# Mutational analysis of a nanobody against an Oleiphilus protein

The target was the beta-lactamase hydrolase-like protein phosphatase-like domain-containing protein from unclassified Oleiphilus.

Target sequence: MDTKKLADNYVVSAQITVDDLDQIAAEGYELLVCNRPDDEAEGQTPFAEIEARAKELGLQVANLPFSGGQLKEEQVLEFASLMRQNLKTFAYCRTGNRCSIIWEESKKLS

Starting nanobody (VHH), numbered sequentially rather than by an antibody scheme: DVQLVESGGGLVQPGGSLRLSCAASESISSIPLLAWYRQGPGEQRELVAVITGDGSALYADSVKGRFTISRDNAKNMVYLLMSNLRPEDTAVYYCNRLNARPWGQGTQVTVSS

The predicted pose of the binder on its target:
């Protein structure tokens, strides 16, 4: 997995596979966030498959997909609310960049 | 699973105030995120306010400064105090755990111009 730690409880990643979720759960993550719309690339693992496996492993799952430049206020509000749970969080999109963007925007809602 | 029942809706004039109530079927003290949503005529349901277990709150920009979410863990209640109401606040209001299903019946708020 291609990951970057942005905060004690927030790690962002490039696209993951269903198999990656076993390691994510073993590392003690509690919340999985998807910021990538389905069907951006050929062979992209669908969110539904990731969600199903993550839930089997006991993770809370949030689907907050957006394309570049199209982040909506409601998505930022929902993301900020989820972060208030103080759960160990793993977020992914294509490269991790959108995960960083929504995180930076959410900090403005204090 | 906890059931949440909304009440307190009604008809109110612009500039008026209304307090919505949300009664839980069991303890909410361990529920970390409780929320109010609304759905206006022909619109998608939108998140309005969220309250944490420690009592801090987040609001949509459209209601910030006018609405106050609160929780009373001893009474298993969540409230939404709405003030300075506008016609665009007309909606069915729903209470739930953040991102949870199913939705209750909601409570209708109508702000007549």
């Amino acid at each position: 997995m291609d990951t970057k730690k942005l905060a004690d409880n927030y790690v962002v990643s490039a696209q993951i596979t269903v198999d990656d979720l076993d390691q994510i759960a073993a590392e003690g993550y509690e919340l999985l966030v998807c910021n990538r719309p389905d069907d951006e690339a050929e062979g992209q693992t669908p969110f539904a498959e990731i969600e199903a496996r993550a839930k089997e492993l006991g993770l809370q799952v949030a689907n907050l997909p957006f394309s570049g430049g199209q982040l909506k206020e409601e998505q930022v509000l929902e993301f900020a609310s989820l972060m208030r749970q103080n759960l160990k969080t793993f977020a992914y999109c294509r490269t991790g960049n959108r995960c960083s963007i929504i995180w930076e925007e959410s900090k403005k809602l204090s | 699973d906890v059931q949440l029942v909304e009440s307190g809706g009604g008809l109110v004039q612009p500039g008026g105030s209304l307090r919505l109530s949300c009664a839980a079927s069991e303890s909410i003290s361990s529920i970390p995120l409780l929320a109010w949503y609304r759905q206006g005529p022909g619109e998608q349901r939108e998140l309005v306010a969220v309250i944490t277990g420690d009592g801090s709150a987040l609001y949509a920009d459209s209601v910030k400064g006018r609405f106050t979410i609160s929780r009373d863990n001893a009474k298993n209640m969540v409230y939404l105090l709405m003030s300075n109401l506008r016609p665009e606040d007309t909606a069915v209001y729903y209470c739930n755990r953040l991102n949870a299903r199913p939705w209750g019946q909601g409570t209708q708020v109508t702000v007549s111009s």

All structures and binding outcomes described here were computed predictions, not measurements.

## 1. P32M/Y59L

With P32M in the nanobody's CDR1 and Y59L in its CDR2, predicted affinity fell sharply. Pro32 had only grazed target Gln85, as Tyr59 had target Leu77, yet the variant could not be placed confidently. Such marginal contacts did not explain the loss, and neither mutation could be blamed alone. The starting design was retained.

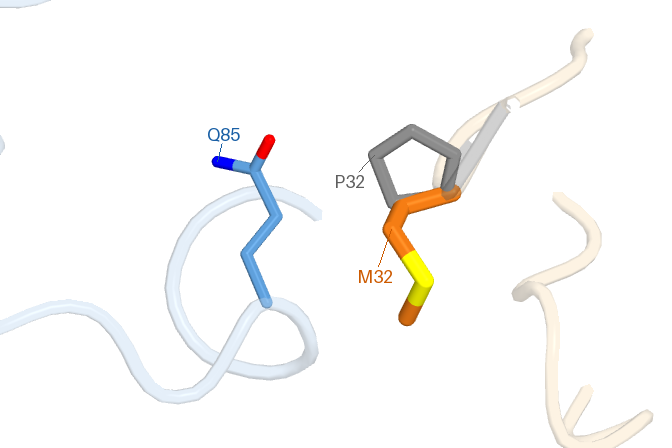
P32M laid onto the earlier design's pose near target Gln85, with the old side chain gray, the new one orange and the target blue. Here and below, any dashes link polar atoms that lie close in one sampled model; the discussion ignores those that don't recur across predictions.

## 2. L33I/N99K

Combining L33I in CDR1 with N99K in CDR3 raised predicted affinity. Ile33 kept leucine's packing against target Ser81 and Gln85 and also reached Leu82. Where Asn99 had hydrogen-bonded to target Glu78, Lys99 formed a salt bridge with it and packed against both Glu78 and Leu64. Lysine's positive charge and long aliphatic stem plausibly suited this acidic and nonpolar patch, although the mutations' effects could not be separated. Both were carried forward.

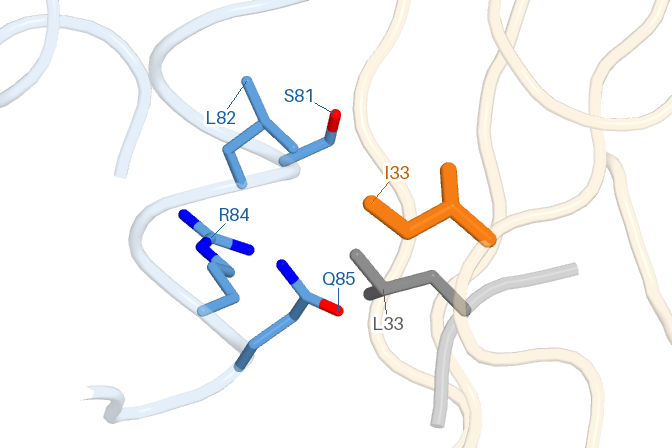
L33I with target Ser81, Leu82, Arg84 and Gln85.

## 3. L58S

The CDR2 mutation L58S sent predicted affinity far below that of the best design so far and was discarded. Leu58 had rested against Ala80, Ser81 and Arg84 on a target helix; with serine, no reliable binding mode emerged. A small polar side chain probably could not replace that packing.

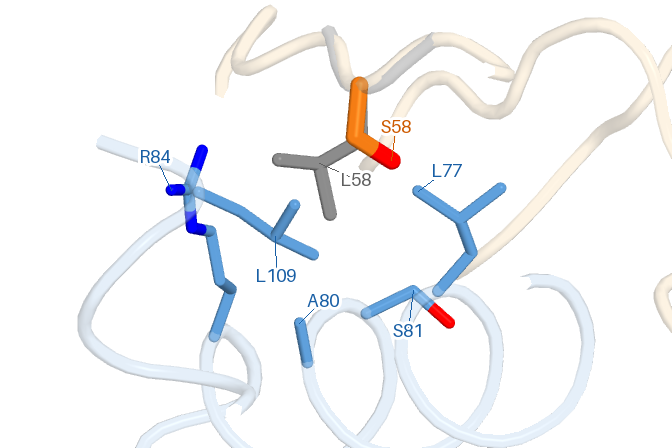
L58S overlaid on the earlier pose, with target Leu77, Ala80, Ser81, Arg84 and Leu109.

## 4. V50I

Predicted affinity rose with V50I in CDR2. Val50 had contacted target Ser81, whereas Ile50 reached Leu77 as well. Isoleucine preserves valine's branching while adding a carbon, apparently enough to meet a hydrophobic neighbour. The best design so far became L33I/V50I/N99K.

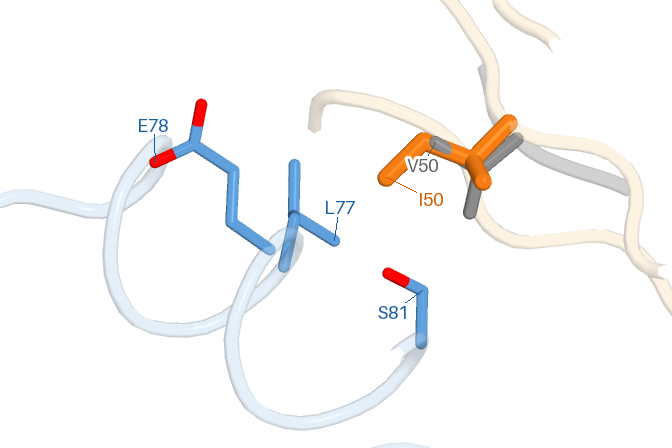
V50I with target Leu77, Glu78 and Ser81.

## 5. S56Y/L98K

Pairing S56Y in CDR2 with L98K in CDR3 caused a large fall in predicted affinity, and neither was kept. Ser56 had hydrogen-bonded to target Arg84, and Leu98 had packed against target Glu78 and Leu82. The variant's placement was uncertain. Losing the hydrogen bond or introducing a charge beside Leu82 could each have been responsible.

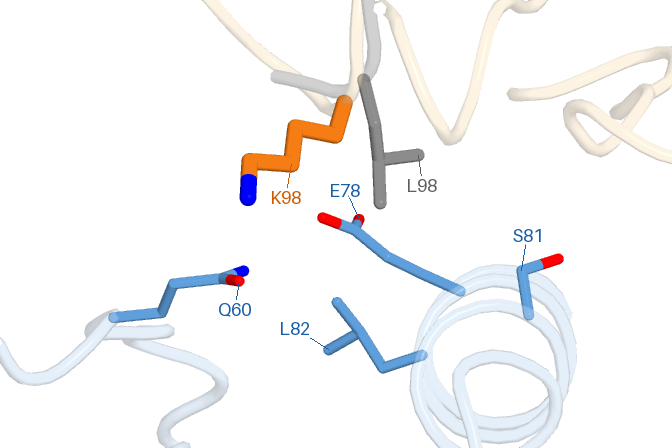
L98K with target Gln60, Glu78, Ser81 and Leu82.

## 6. L58W

L58W lowered predicted affinity steeply. In the best design so far, Leu58 touched target Leu109 in addition to Ala80, Ser81 and Arg84. Tryptophan yielded no dependable complex, suggesting that its bulky ring did not fit among them. Leucine stayed.

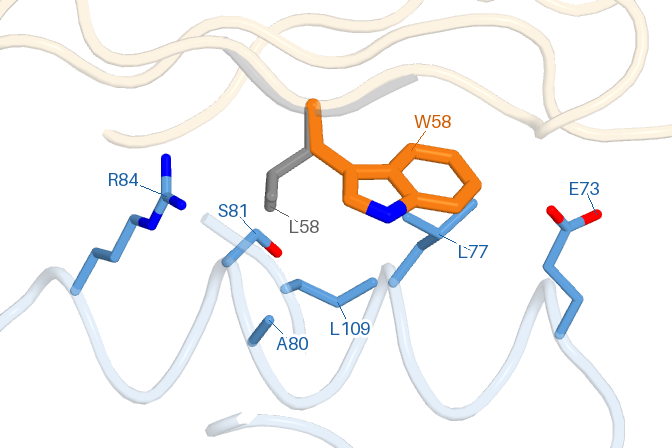
L58W overlaid on the earlier pose, with target Glu73, Leu77, Ala80, Ser81, Arg84 and Leu109.

## 7. I50F

With I50F, predicted affinity dropped markedly, so isoleucine was retained. Its packing against target Leu77 and Ser81 gave way to a complex that could not be modelled with confidence. Phenylalanine is also hydrophobic, but its rigid ring may have crowded the helix.

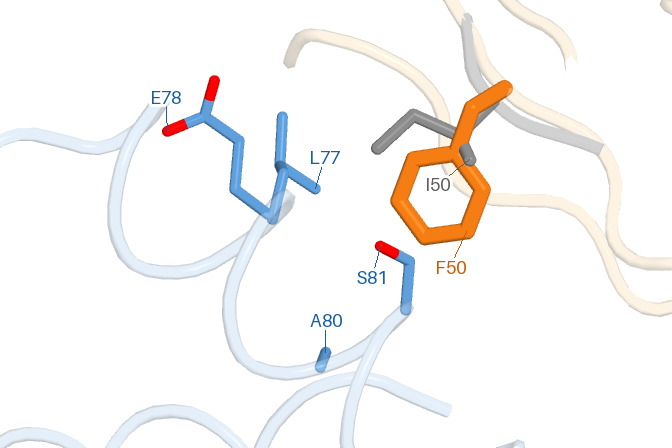
I50F overlaid on the earlier pose, with target Leu77, Glu78, Ala80 and Ser81.

## 8. I33L/K99Y

The reversion I33L, together with K99Y, greatly reduced predicted affinity, and the variant was set aside. Leu33 touched the same target residues as Ile33. Tyr99 still lay against target Glu78 but lacked the salt bridge and the Leu64 contact, and binder Leu98 lost its packing on target Leu82. These changes pointed toward position 99, although the double mutation could not establish that.

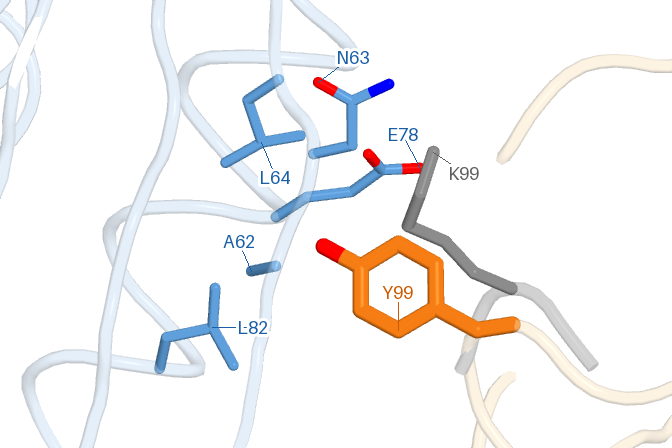
K99Y with target Ala62, Asn63, Leu64, Glu78 and Leu82.

## 9. T52R

A large fall in predicted affinity followed T52R in CDR2, which was rejected. Thr52 had packed against target Arg84, whereas Arg52 formed a salt bridge with target Asp22 in a different binding orientation. Repulsion from Arg84 may have disfavored the original arrangement, and the new ion pair evidently did not compensate.

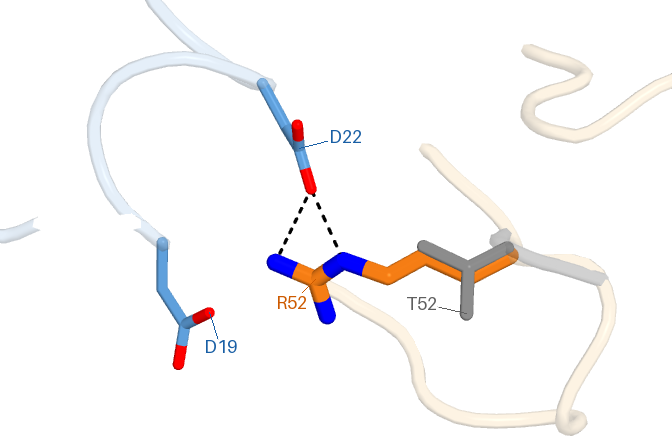
T52R with the old binder laid onto the new pose, beside target Asp19 and Asp22.

## 10. L58Q

L58Q cut predicted affinity substantially and was dropped. Leucine's contacts with target Ala80, Ser81, Arg84 and Leu109 were replaced by no well-defined interface. Glutamine is of broadly similar size, but its polar amide was probably a poor substitute for a branched hydrocarbon.

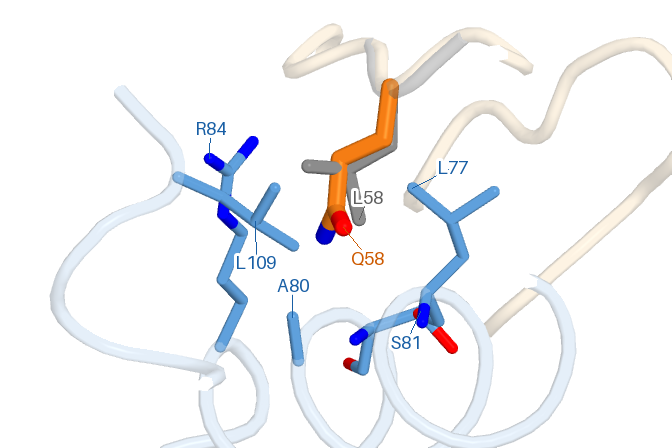
L58Q overlaid on the earlier pose, with target Leu77, Ala80, Ser81, Arg84 and Leu109.

## 11. T52I

T52I produced a rise in predicted affinity. Ile52 preserved threonine's contact with target Arg84 and added packing against Ser81. Both side chains branch near the backbone, so isoleucine probably offered more nonpolar surface in a similar shape. The best design so far became L33I/V50I/T52I/N99K.

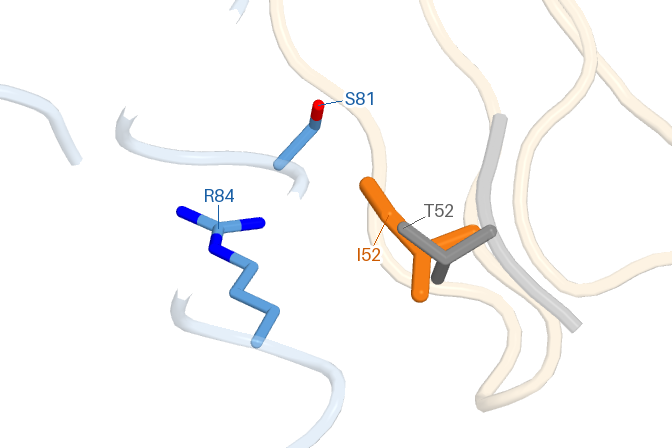
T52I with target Ser81 and Arg84.

## 12. L98N

Predicted affinity fell heavily with L98N, which was not adopted. Leu98 had lain against target Glu78 and Leu82, while Asn98 made no persistent contact with the target. This single mutation suggested that nonpolar packing from this part of CDR3 mattered in its own right.

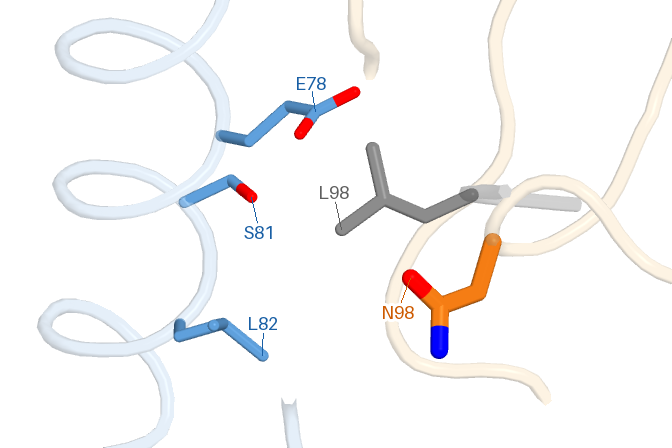
L98N with target Glu78, Ser81 and Leu82.

## 13. P32A

P32A left predicted affinity essentially unchanged. Alanine packed against target Gln85, as proline did in the best design so far, implying that this contact did not require the ring. The mutation was not carried forward.

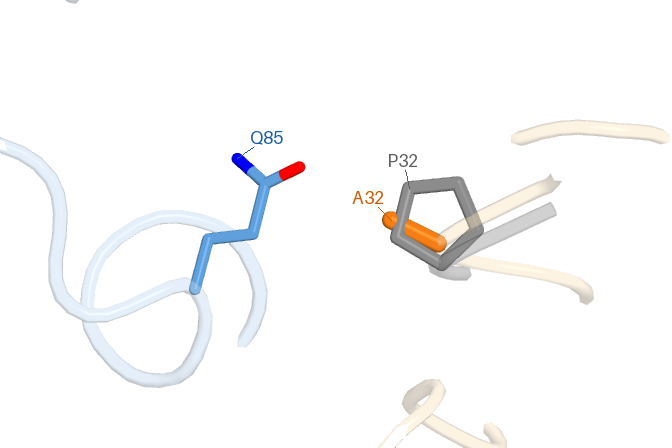
P32A with target Gln85.

## 14. L58F

The L58F variant showed a steep fall in predicted affinity and was discarded. No convincing arrangement replaced leucine's fit against target Ala80, Ser81, Arg84 and Leu109. As with tryptophan, a flat aromatic ring seemed ill-shaped for the site.

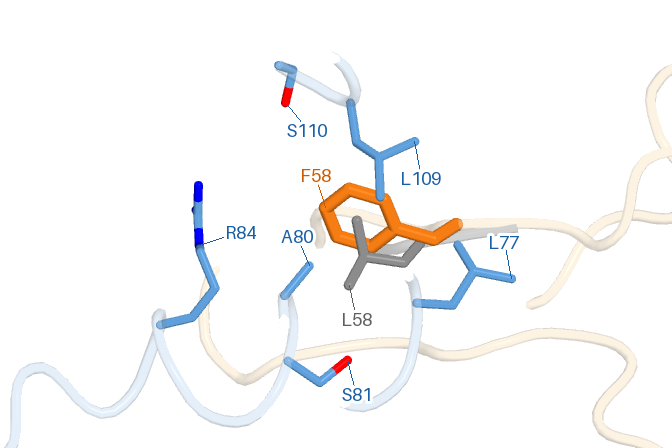
L58F with target Leu77, Ala80, Ser81, Arg84, Leu109 and Ser110.

## 15. L58M

With L58M, predicted affinity fell sharply, and leucine was again retained. Met58 maintained the packing against target Ala80, Ser81 and Arg84 but lost Leu109. So large a penalty for a conservative mutation suggested that leucine's branched shape mattered beyond its hydrophobicity.

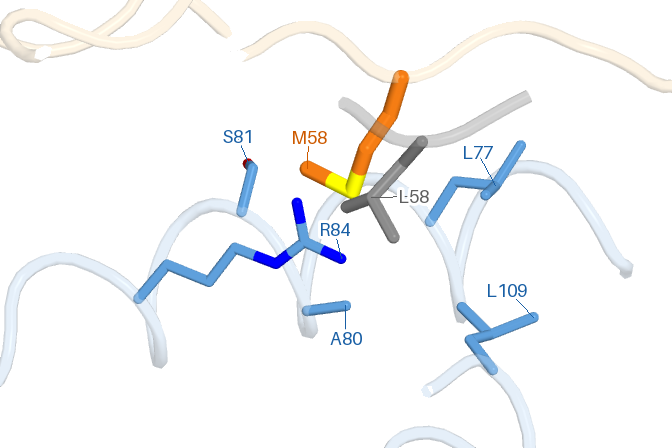
L58M with target Leu77, Ala80, Ser81, Arg84 and Leu109.

## 16. Y59W

Predicted affinity held about level with Y59W. Either aromatic side chain merely brushed target Leu77, consistent with a peripheral position where a larger ring added little. Tyrosine remained in place.

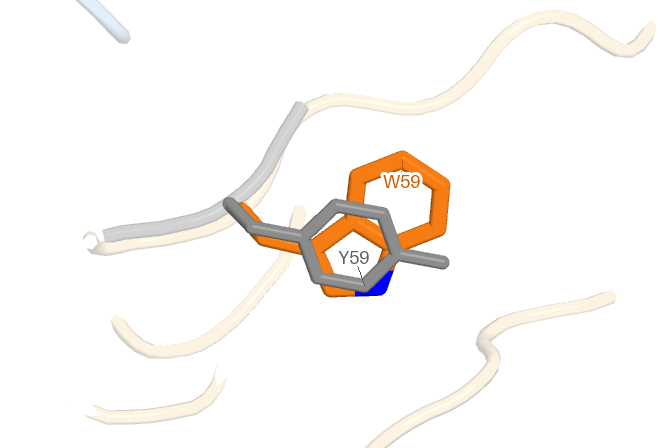
Y59W, with no target residue near enough to be drawn.

## 17. I50K

I50K brought a large decline in predicted affinity and was rejected. Ile50 had packed against target Leu77 and Ser81, but the lysine variant could not be positioned reliably. Burying a charge against that uncharged patch was probably costly.

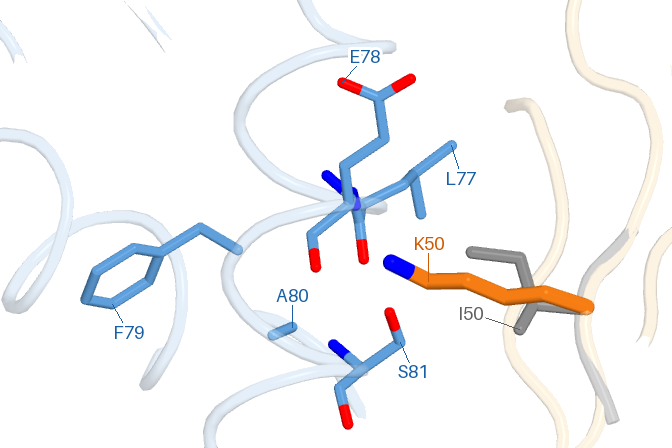
I50K overlaid on the earlier pose, with target Leu77, Glu78, Phe79, Ala80 and Ser81.

## 18. L58Y/Y59M

The adjacent mutations L58Y/Y59M strongly lowered predicted affinity, and neither was kept. Leu58 had packed against target Ala80, Ser81, Arg84 and Leu109, while Tyr59 had scarcely met Leu77; the variant had no trustworthy pose. The other aromatic replacements at 58 made L58Y the likelier cause, though Y59M was not tested alone.

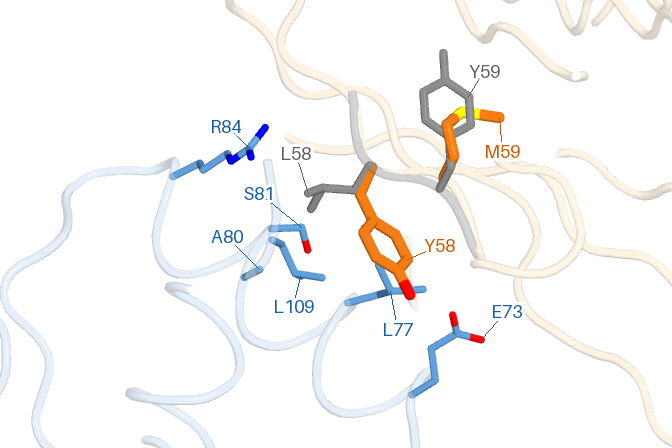
L58Y/Y59M overlaid on the earlier pose, with target Glu73, Leu77, Ala80, Ser81, Arg84 and Leu109.

## Final design and target preferences

The best design overall was L33I/V50I/T52I/N99K, with a confidently modelled interface and predicted affinity far above that of the starting nanobody.

Final sequence: DVQLVESGGGLVQPGGSLRLSCAASESISSIPILAWYRQGPGEQRELVAIIIGDGSALYADSVKGRFTISRDNAKNMVYLLMSNLRPEDTAVYYCNRLKARPWGQGTQVTVSS

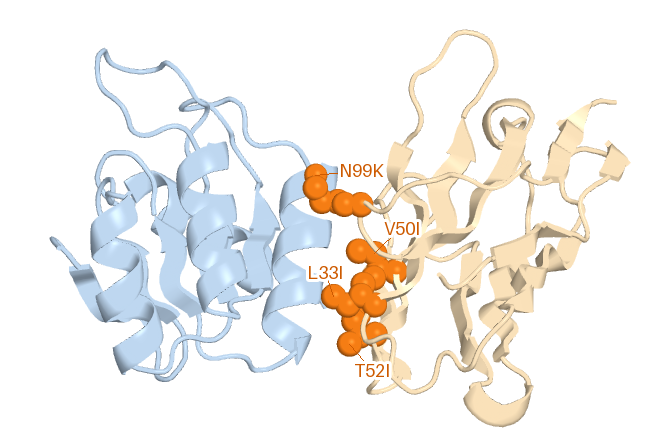
The final complex, with the target pale blue, the binder pale orange and side chains that differ from the start as orange spheres.

The predictions favored branched aliphatic side chains along the target's helical surface from Glu73 to Gln85. Binder position 58 needed leucine, which met target Ala80, Ser81, Arg84 and Leu109 and far outperformed every replacement tried. Isoleucine was preferred at 50, against target Leu77 and Ser81, and at 52, against Ser81 and Arg84. Binder Leu98 covered target Glu78 and Leu82. Ile33 and Lys99 were favored as a pair, the former packing on the helix and the latter supplying a positive charge to target Glu78.

The final model also contained a hydrogen bond from binder Ser56 to target Arg84, and backbone hydrogen bonds linking framework Leu47 and Asp61 to target Glu74 and Glu73, respectively; none was tested in isolation. Binder positions 32 and 59 tolerated alanine and tryptophan, respectively, without gain. The predictions argued against aromatic rings at 50 or 58, positive charges at 50 or 52, polar residues at 58 or 98, and even methionine at 58.